The target is a STAS domain-containing protein from Mycobacteriaceae.

Target sequence: MSSARYSVTTEAHADYIVLTLAGVIDMASAPHVADEVGAALRNRPPLLIFDLSAVTFLATTGMSILIEAHRRCHELSLDCRVVAHGRVTLRPMQQLGIDHMFHLYDSIELAVSDRGDPTET

Starting minibinder sequence: SAEDAYEALHREYIRSARPFFKRLRRVVRALIEAGKSPAETRRVRDRLFREQHKKEQKFLRRFQRANPEMERERRARQ

Predicted complex (target, then binder):
């Protein structure tokens, strides 16, 4: 059985799409993640959420995908939110100084319930 | 200790990743200022990411060795 190092799961809801990433998000997984982001954005959801809770390693390629997705959402006037916590995702983003680029949340529930008062400022 | 090893690897990863993003921005900016096509700029960006990926694979293996419980759980779920 082939060993999957990652997964990307897309869940479409009435007013938002959740992209759940799991495992190692690096150059090997990047094309698939980027394709799913593109597919999600073609639907023009008012809100796109990245759930990174199950990511075990977030490489610079993975961070670049999030940065690009945020920029595309901004250009399309769509909201982009990121669920990240802990030492694998949030900590590296903070240490690289890129956490301020994202609307970051501790949980999917918080990311869904926020009424447009993100921490982007 | 395992936590000390993780912190050391984390710092090493950040020490590698921070200058990579700075270099990426400088290289892309220079290509744009030189009038290079978007396709050529993408090719150079991809090469830089491939180079950084090799370094990150080394960090990933070291992270997994420092946290064998997480690696066992990850494998058990596949």
């Amino acid at each position: 059985m082939s060993s999957a190092r990652y997964s990307v799961t897309t869940e479409a809801h009435a007013d938002y799409i959740v992209l759940t990433l799991a495992g190692v998000i690096d150059m090997a997984s990047a094309p698939h993640v980027a394709d799913e982001v593109g597919a999600a954005l073609r639907n023009r959801p008012p809100l796109l959420i990245f759930d990174l809770s199950a990511v075990t390693f977030l490489a610079t390629t993975g961070m670049s995908i999030l940065i690009e997705a945020h920029r595309r959402c901004h250009e399309l006037s769509l909201d982009c939110r990121v669920v990240a916590h802990g030492r694998v995702t949030l900590r590296p983003m903070q240490q690289l100084g890129i956490d301020h680029m994202f609307h970051l949340y501790d949980s999917i529930e918080l990311a869904v319930s926020d009424r447009g008062d993100p921490t982007e400022t | 200790s395992a936590e000390d090893a993780y912190e050391a690897l984390h710092r090493e990863y950040i020490r590698s990743a921070r200058p990579f993003f700075k270099r990426l921005r400088r290289v892309v900016r220079a290509l744009i200022e030189a009038g290079k096509s978007p396709a050529e700029t993408r090719r150079v960006r991809d090469r830089l990411f491939r180079e950084q990926h090799k370094k990150e694979q080394k960090f990933l293996r070291r992270f997994q060795r420092a946290n064998p419980e997480m690696e066992r759980e990850r494998r058990a779920r596949q």

None of these binders has been made or assayed, so every structure and binding effect here is a prediction.

## Mutant 1

The binder's Glu7, which only grazes the target's Arg87, goes to Pro, and its Met70, with no stable contact, goes to Ile. Predicted affinity decreases, and the starting design remains the current lead. Neither new residue holds a contact, and the binder shifts, losing its Tyr6 and Arg50 contacts with the target's Arg87 and Met27. Proline may disturb the first helix, though the mutations are not separated.

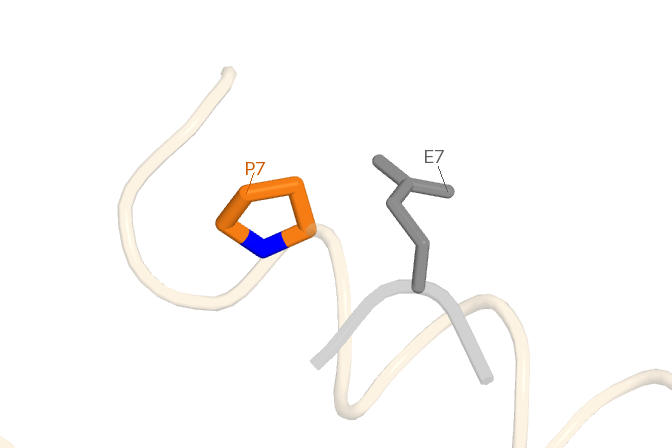
Glu7 to Pro, with the old binder overlaid on the new pose, old side chain gray and new orange; target residues, blue elsewhere, are too distant to draw. These views use one predicted model apiece and draw its polar contacts as dashes; the text counts only contacts that most of the models share.

## Mutant 2

This mutant changes Glu56 to Gln. The binder's glutamate rests against the target's Thr60 and hydrogen bonds to its backbone and side chain. The predicted effect is strongly negative, and Glu56 stays. No reliable binding arrangement emerges. Thr60 begins a helix, where exposed backbone NH groups probably suit a charged carboxylate better than a neutral amide.

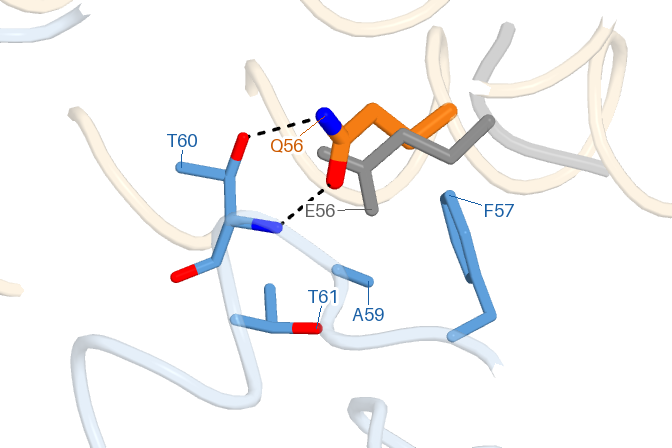
Glu56 to Gln, with the target's Phe57, Ala59, Thr60 and Thr61.

## Mutant 3

The binder mutations are Ile14 to Val and Arg61 to Trp. Ile14 sits against the target's Pro92, Gln95 and Leu96, while Arg61 has no lasting partner. The pair is computed to be unfavorable and is dropped. The binder moves, Val14 keeps only Gln95, and Trp61 finds no contact. Valine may be too short to cover this patch, although Trp61 could also contribute.

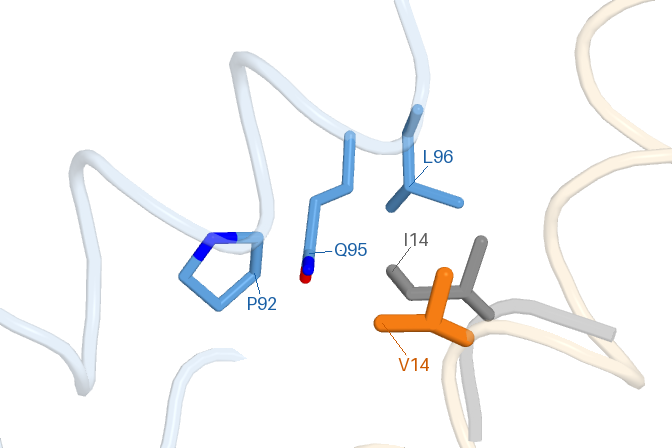
Ile14 to Val, beside the target's Pro92, Gln95 and Leu96.

## Mutant 4

Here the binder's His10 goes to Gln and its Phe63 to Leu. His10 lies on the target's Arg91 and Pro92, and Phe63 makes no regular contact. The mutant is predicted to bind worse, so neither change is kept. In a shifted pose, Leu63 reaches the target's Phe57, but Gln10 only brushes Arg87, Val88 and Pro92. Losing the flat ring at position 10 is one possible cause.

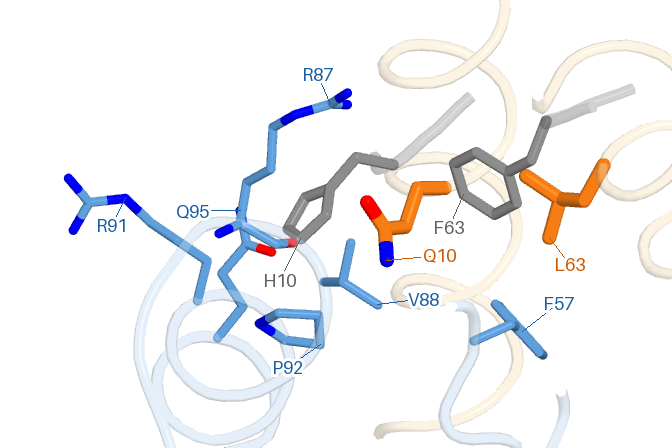
His10 to Gln and Phe63 to Leu, with target residues including Phe57, Arg91 and Pro92.

## Mutant 5

His10 to Phe is paired with Arg11 to Gln. The binder's histidine contacts the target's Arg91 and Pro92, and its arginine has no stable partner. Predicted affinity increases, and this becomes the current lead. Phe10 keeps those contacts and adds the target's Gln95, while Gln11 lightly touches Arg91 and Gln95. A larger nonpolar ring may cover the patch better, and removing a positive charge near Arg91 may also help.

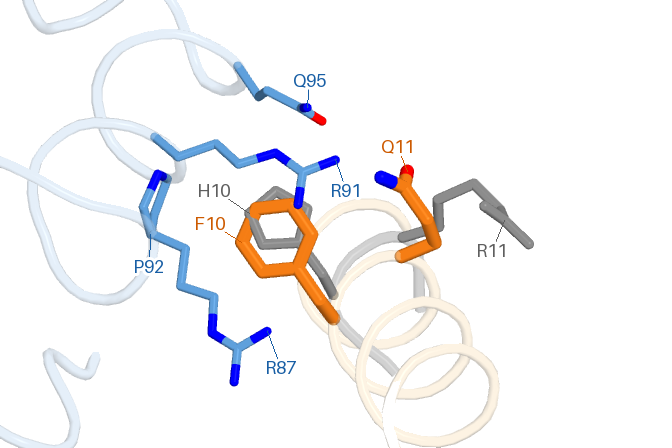
His10 to Phe and Arg11 to Gln, near the target's Arg87, Arg91, Pro92 and Gln95.

## Mutant 6

The mutation is Asn67 to Ile, at a site on the binder's second helix with no lasting target contact. The predicted effect is positive, and Ile67 joins the current lead. It makes no steady contact either, but the binder's His53 now meets the target's Asp26, and its Met70 meets Arg87. The benefit may be indirect, perhaps through a steadier helix.

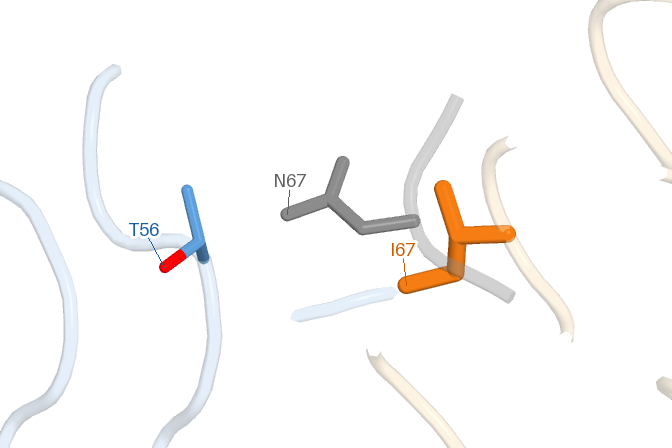
Asn67 to Ile, with the target's Thr56.

## Mutant 7

This mutant combines Gln52 to Ala with Leu60 to Ile. The binder's Gln52 skims the target's Thr60, and its Leu60 nestles against Val24 and Phe57. It is predicted to bind much worse and is set aside. Ala52 still skims Thr60, whereas Ile60 trades Val24 for Asp26. Isoleucine's branch near the backbone may fit poorly, but this pair cannot assign the loss.

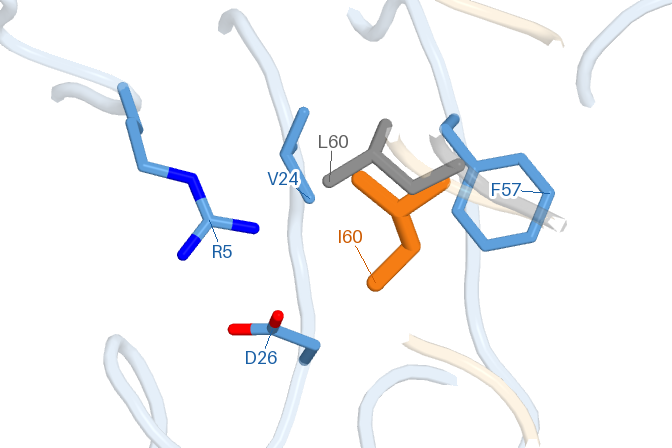
Leu60 to Ile, among the target's Arg5, Val24, Asp26 and Phe57.

## Mutant 8

The binder's Met70, now resting on the target's Arg87, goes to Asp. The change is computed to be unfavorable, and Met70 stays. Asp70 forms no salt bridge or other stable contact, and the binder's Tyr6 also loses Arg87. Aspartate is probably too short to replace methionine against the arginine.

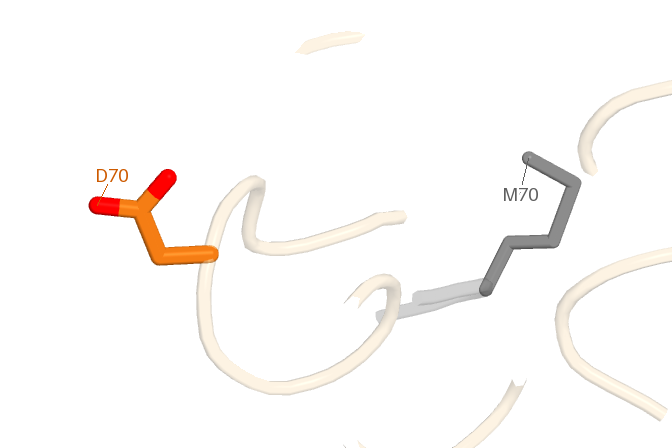
Met70 to Asp, with the old binder overlaid on the new pose and no target residue near enough to draw.

## Mutant 9

The binder mutations are Ala17 to Val and Glu56 to Pro. Ala17 touches the target's Leu96, and Glu56 lies against Ala59 and Thr60, hydrogen bonding to the latter. Predicted affinity decreases sharply, so the current lead stands. Val17 keeps Leu96 and adds Thr60, but Pro56 loses hold of the target. Proline cannot replace the carboxylate and tends to bend helices, making it the likelier cause.

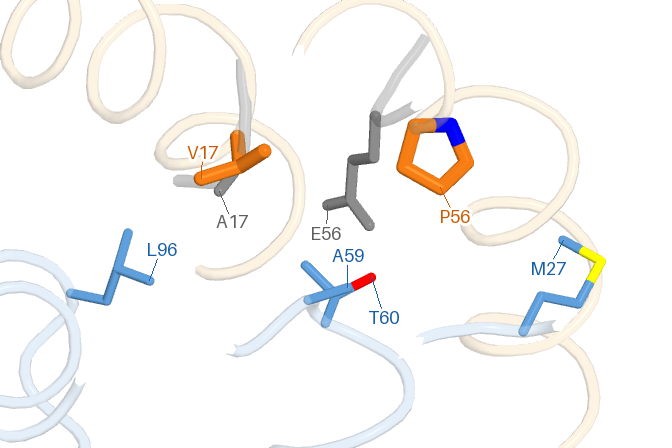
Glu56 to Pro and Ala17 to Val, with the target's Met27, Ala59, Thr60 and Leu96.

## Mutant 10

Phe63 to Thr replaces a binder ring that, in the current lead, leans on the target's Phe57. The predicted effect is negative, and Phe63 is retained. Thr63 makes no lasting contact. A small polar side chain probably cannot stand in for the meeting of aromatic rings.

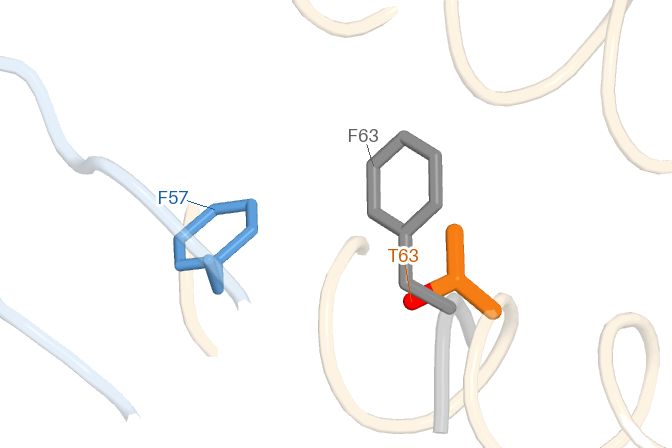
Phe63 to Thr, beside the target's Phe57.

## Mutant 11

Glu56 to Arg reverses the charge of the binder residue that contacts the target's Ala59 and hydrogen bonds to Thr60. This is computed to be highly unfavorable and is not kept. The complex can no longer be modelled with confidence. Arginine is a bulky hydrogen bond donor, and the start of this target helix appears to need an acceptor.

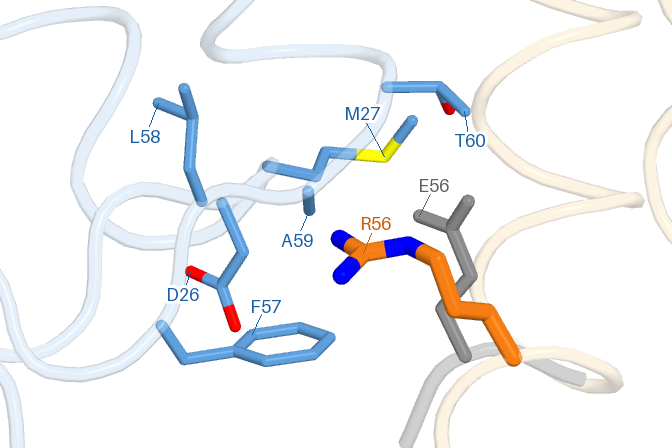
Glu56 to Arg, overlaid on the earlier design's pose, with target residues including Leu58, Ala59 and Thr60.

## Mutant 12

Glu56 to Asp shortens the same binder side chain, which sits on the target's Ala59 and hydrogen bonds to Thr60. Predicted affinity is essentially unchanged, and the current lead keeps Glu56. Asp56 preserves those contacts and adds hydrogen bonds to the backbone and side chain of the target's Thr61. The binder's Glu3, however, loses a salt bridge to Arg87. The carboxylate seems to matter more than its reach.

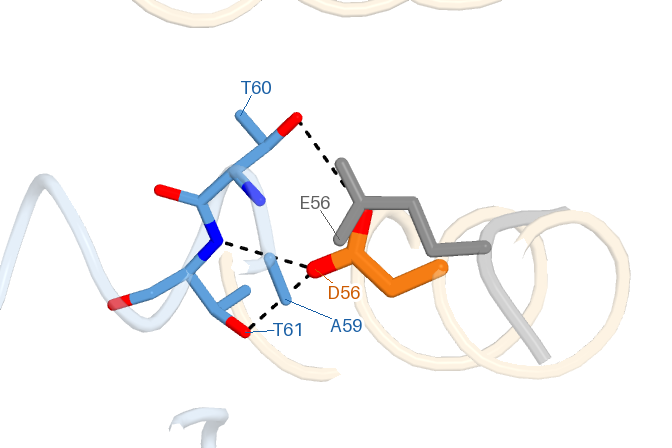
Glu56 to Asp, with the target's Ala59, Thr60 and Thr61.

## Mutant 13

The binder's Glu7 goes to Gln and its Ile14 to Tyr. Glu7 now forms a salt bridge with the target's Arg91, and Ile14 covers Pro92, Gln95 and Leu96. The mutant is predicted to bind far worse and is discarded. It has no dependable placement on the target. The lost charge pair, crowding by tyrosine, or both could be responsible.

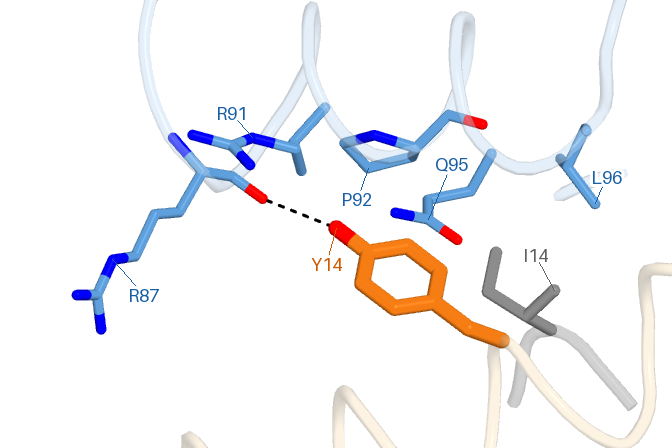
Ile14 to Tyr, with target residues including Arg91, Pro92, Gln95 and Leu96.

## Mutant 14

His53 to Arg alters the binder residue lying against the target's Asp26 and Met27. The predicted effect is strongly negative, so His53 remains. Arg53 keeps Met27 but loses Asp26, despite their opposite charges. This loop may suit a compact ring better than a long, flexible chain.

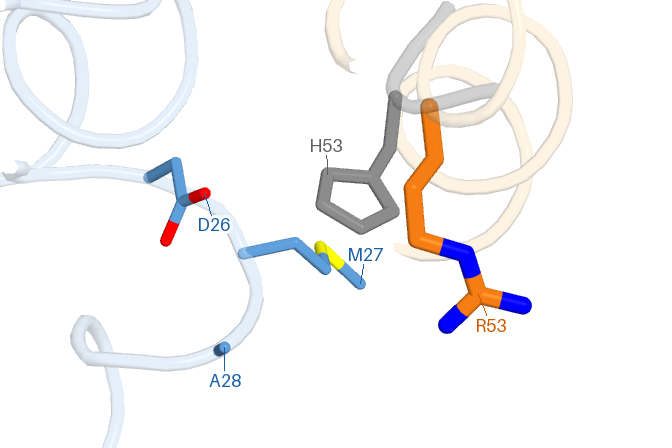
His53 to Arg, by the target's Asp26, Met27 and Ala28.

## Mutant 15

Leu60 to Ile is now made alone, where the binder meets the target's Val24 and Phe57. Predicted affinity decreases steeply, and Leu60 stays. Ile60 keeps those partners and adds the target's Asp26, which the binder's His53 loses. This mutation could by itself explain mutant 7, and it suggests that shape matters here even when size and hydrophobicity are preserved.

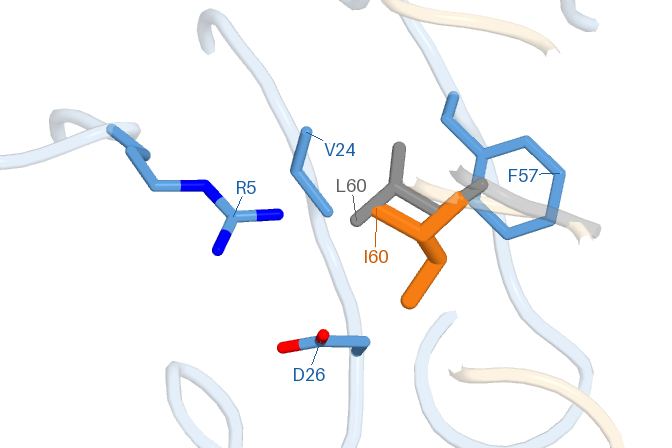
Leu60 to Ile, with the target's Arg5, Val24, Asp26 and Phe57.

## Mutant 16

The binder's His53, in contact with the target's Asp26 and Met27, goes to Leu. The mutation is computed to be very unfavorable and is left out. Leu53 holds neither partner. Taken with the arginine result, this suggests that the site favors histidine's flat, polar ring over either a long cation or plain hydrophobic bulk.

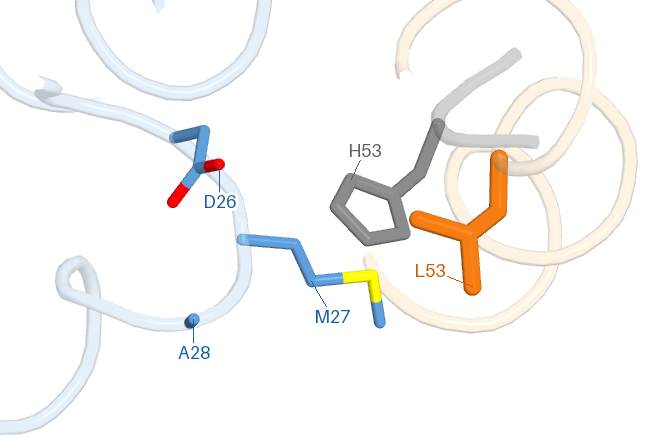
His53 to Leu, near the target's Asp26, Met27 and Ala28.

## Mutant 17

The binder mutations are Phe10 to Asp and Leu60 to Asp. Phe10 covers the target's Arg91, Pro92 and Gln95, and Leu60 contacts Val24 and Phe57. This mutant is predicted to bind much worse, leaving the current lead in place. Asp10 only grazes Pro92, Asp60 lies near the like-charged Asp26 of the target, and the binder's Glu56 loses its bond to the Thr60 backbone. Lost nonpolar contact and charge repulsion probably both contribute.

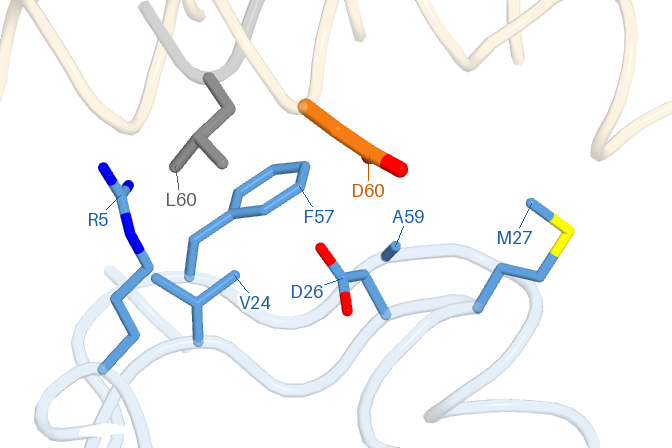
Leu60 to Asp, with target residues including Val24, Asp26 and Phe57.

## Mutant 18

Tyr13 to Phe removes a hydroxyl from the binder. The tyrosine rests on the target's Phe57 and hydrogen bonds to the Leu58 backbone. The change is computed to be favorable and enters the current lead. Phe13 gives up the hydrogen bond, keeps Phe57 and reaches the target's Met63. Burying the hydroxyl may have cost more than its bond repaid.

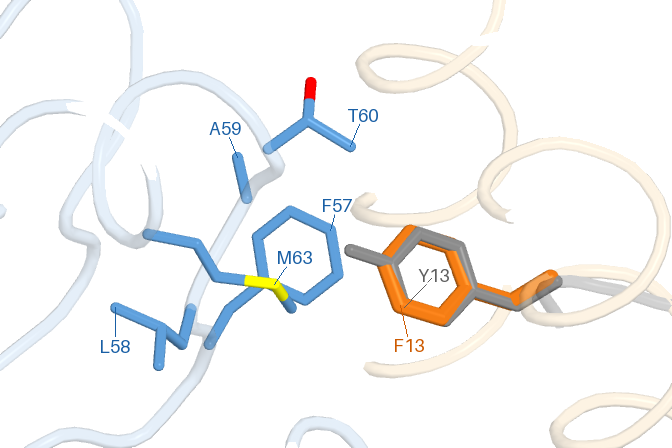
Tyr13 to Phe, with target residues including Phe57, Leu58 and Met63.

## Mutant 19

Glu40 to Gln neutralizes a residue on the binder's second helix that has no stable target contact. The predicted effect is neutral, and Glu40 is kept. Gln40 also stays clear of the target, which probably explains why the charge matters little.

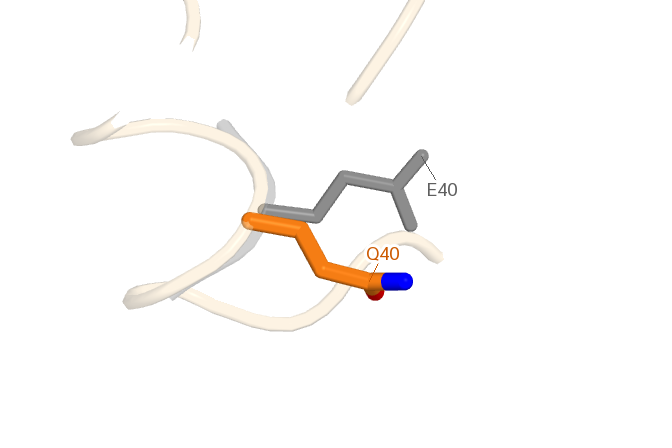
Glu40 to Gln, with no target residue close enough to draw.

## What the predictions favor

The best design is mutant 18, carrying His10 to Phe, Arg11 to Gln, Tyr13 to Phe and Asn67 to Ile. It is predicted to bind far better than the starting design, with a confidently modelled interface.

Final sequence: SAEDAYEALFQEFIRSARPFFKRLRRVVRALIEAGKSPAETRRVRDRLFREQHKKEQKFLRRFQRAIPEMERERRARQ

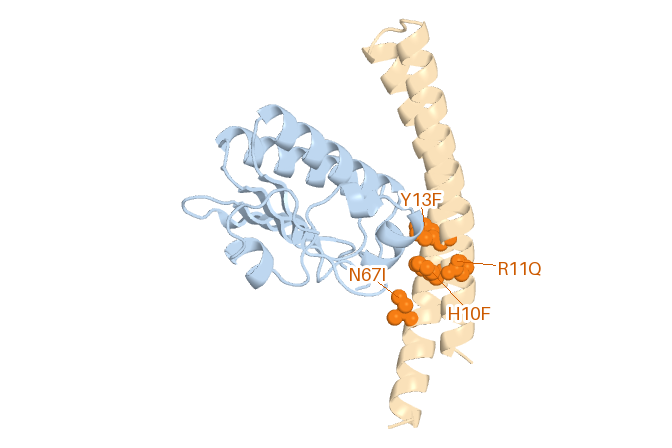
The final complex, with the target pale blue, the binder pale orange and side chains that differ from the start as orange spheres.

The predictions favor a carboxylate, Glu or Asp, at binder position 56, hydrogen bonding to the target's helix start at Thr60. Beside it, the binder does best with His53 at the target's Asp26 and Met27, and Leu60 against Val24 and Phe57.

Nonpolar contacts surround this polar center. The binder's Phe13 and Phe63 meet the target's Phe57, while its Phe10 and Ile14 cover the stretch from Arg91 to Leu96, though those two were only varied alongside other mutations. The binder's Phe20, Phe21 and Phe49 flank the target's Thr60 but were never varied. At the edge, the binder's Met70 lies along the target's Arg87, and its Glu3 and Glu7 pair with Arg87 and Arg91. Ile67 is favored without a steady contact of its own.

The predictions argue against neutral or positive residues at binder position 56, Arg or Leu at 53, Ile at 60, and short polar side chains in place of nonpolar contacts. Extra hydrogen bonds or a nearby opposite charge do not guarantee better predicted binding to this target.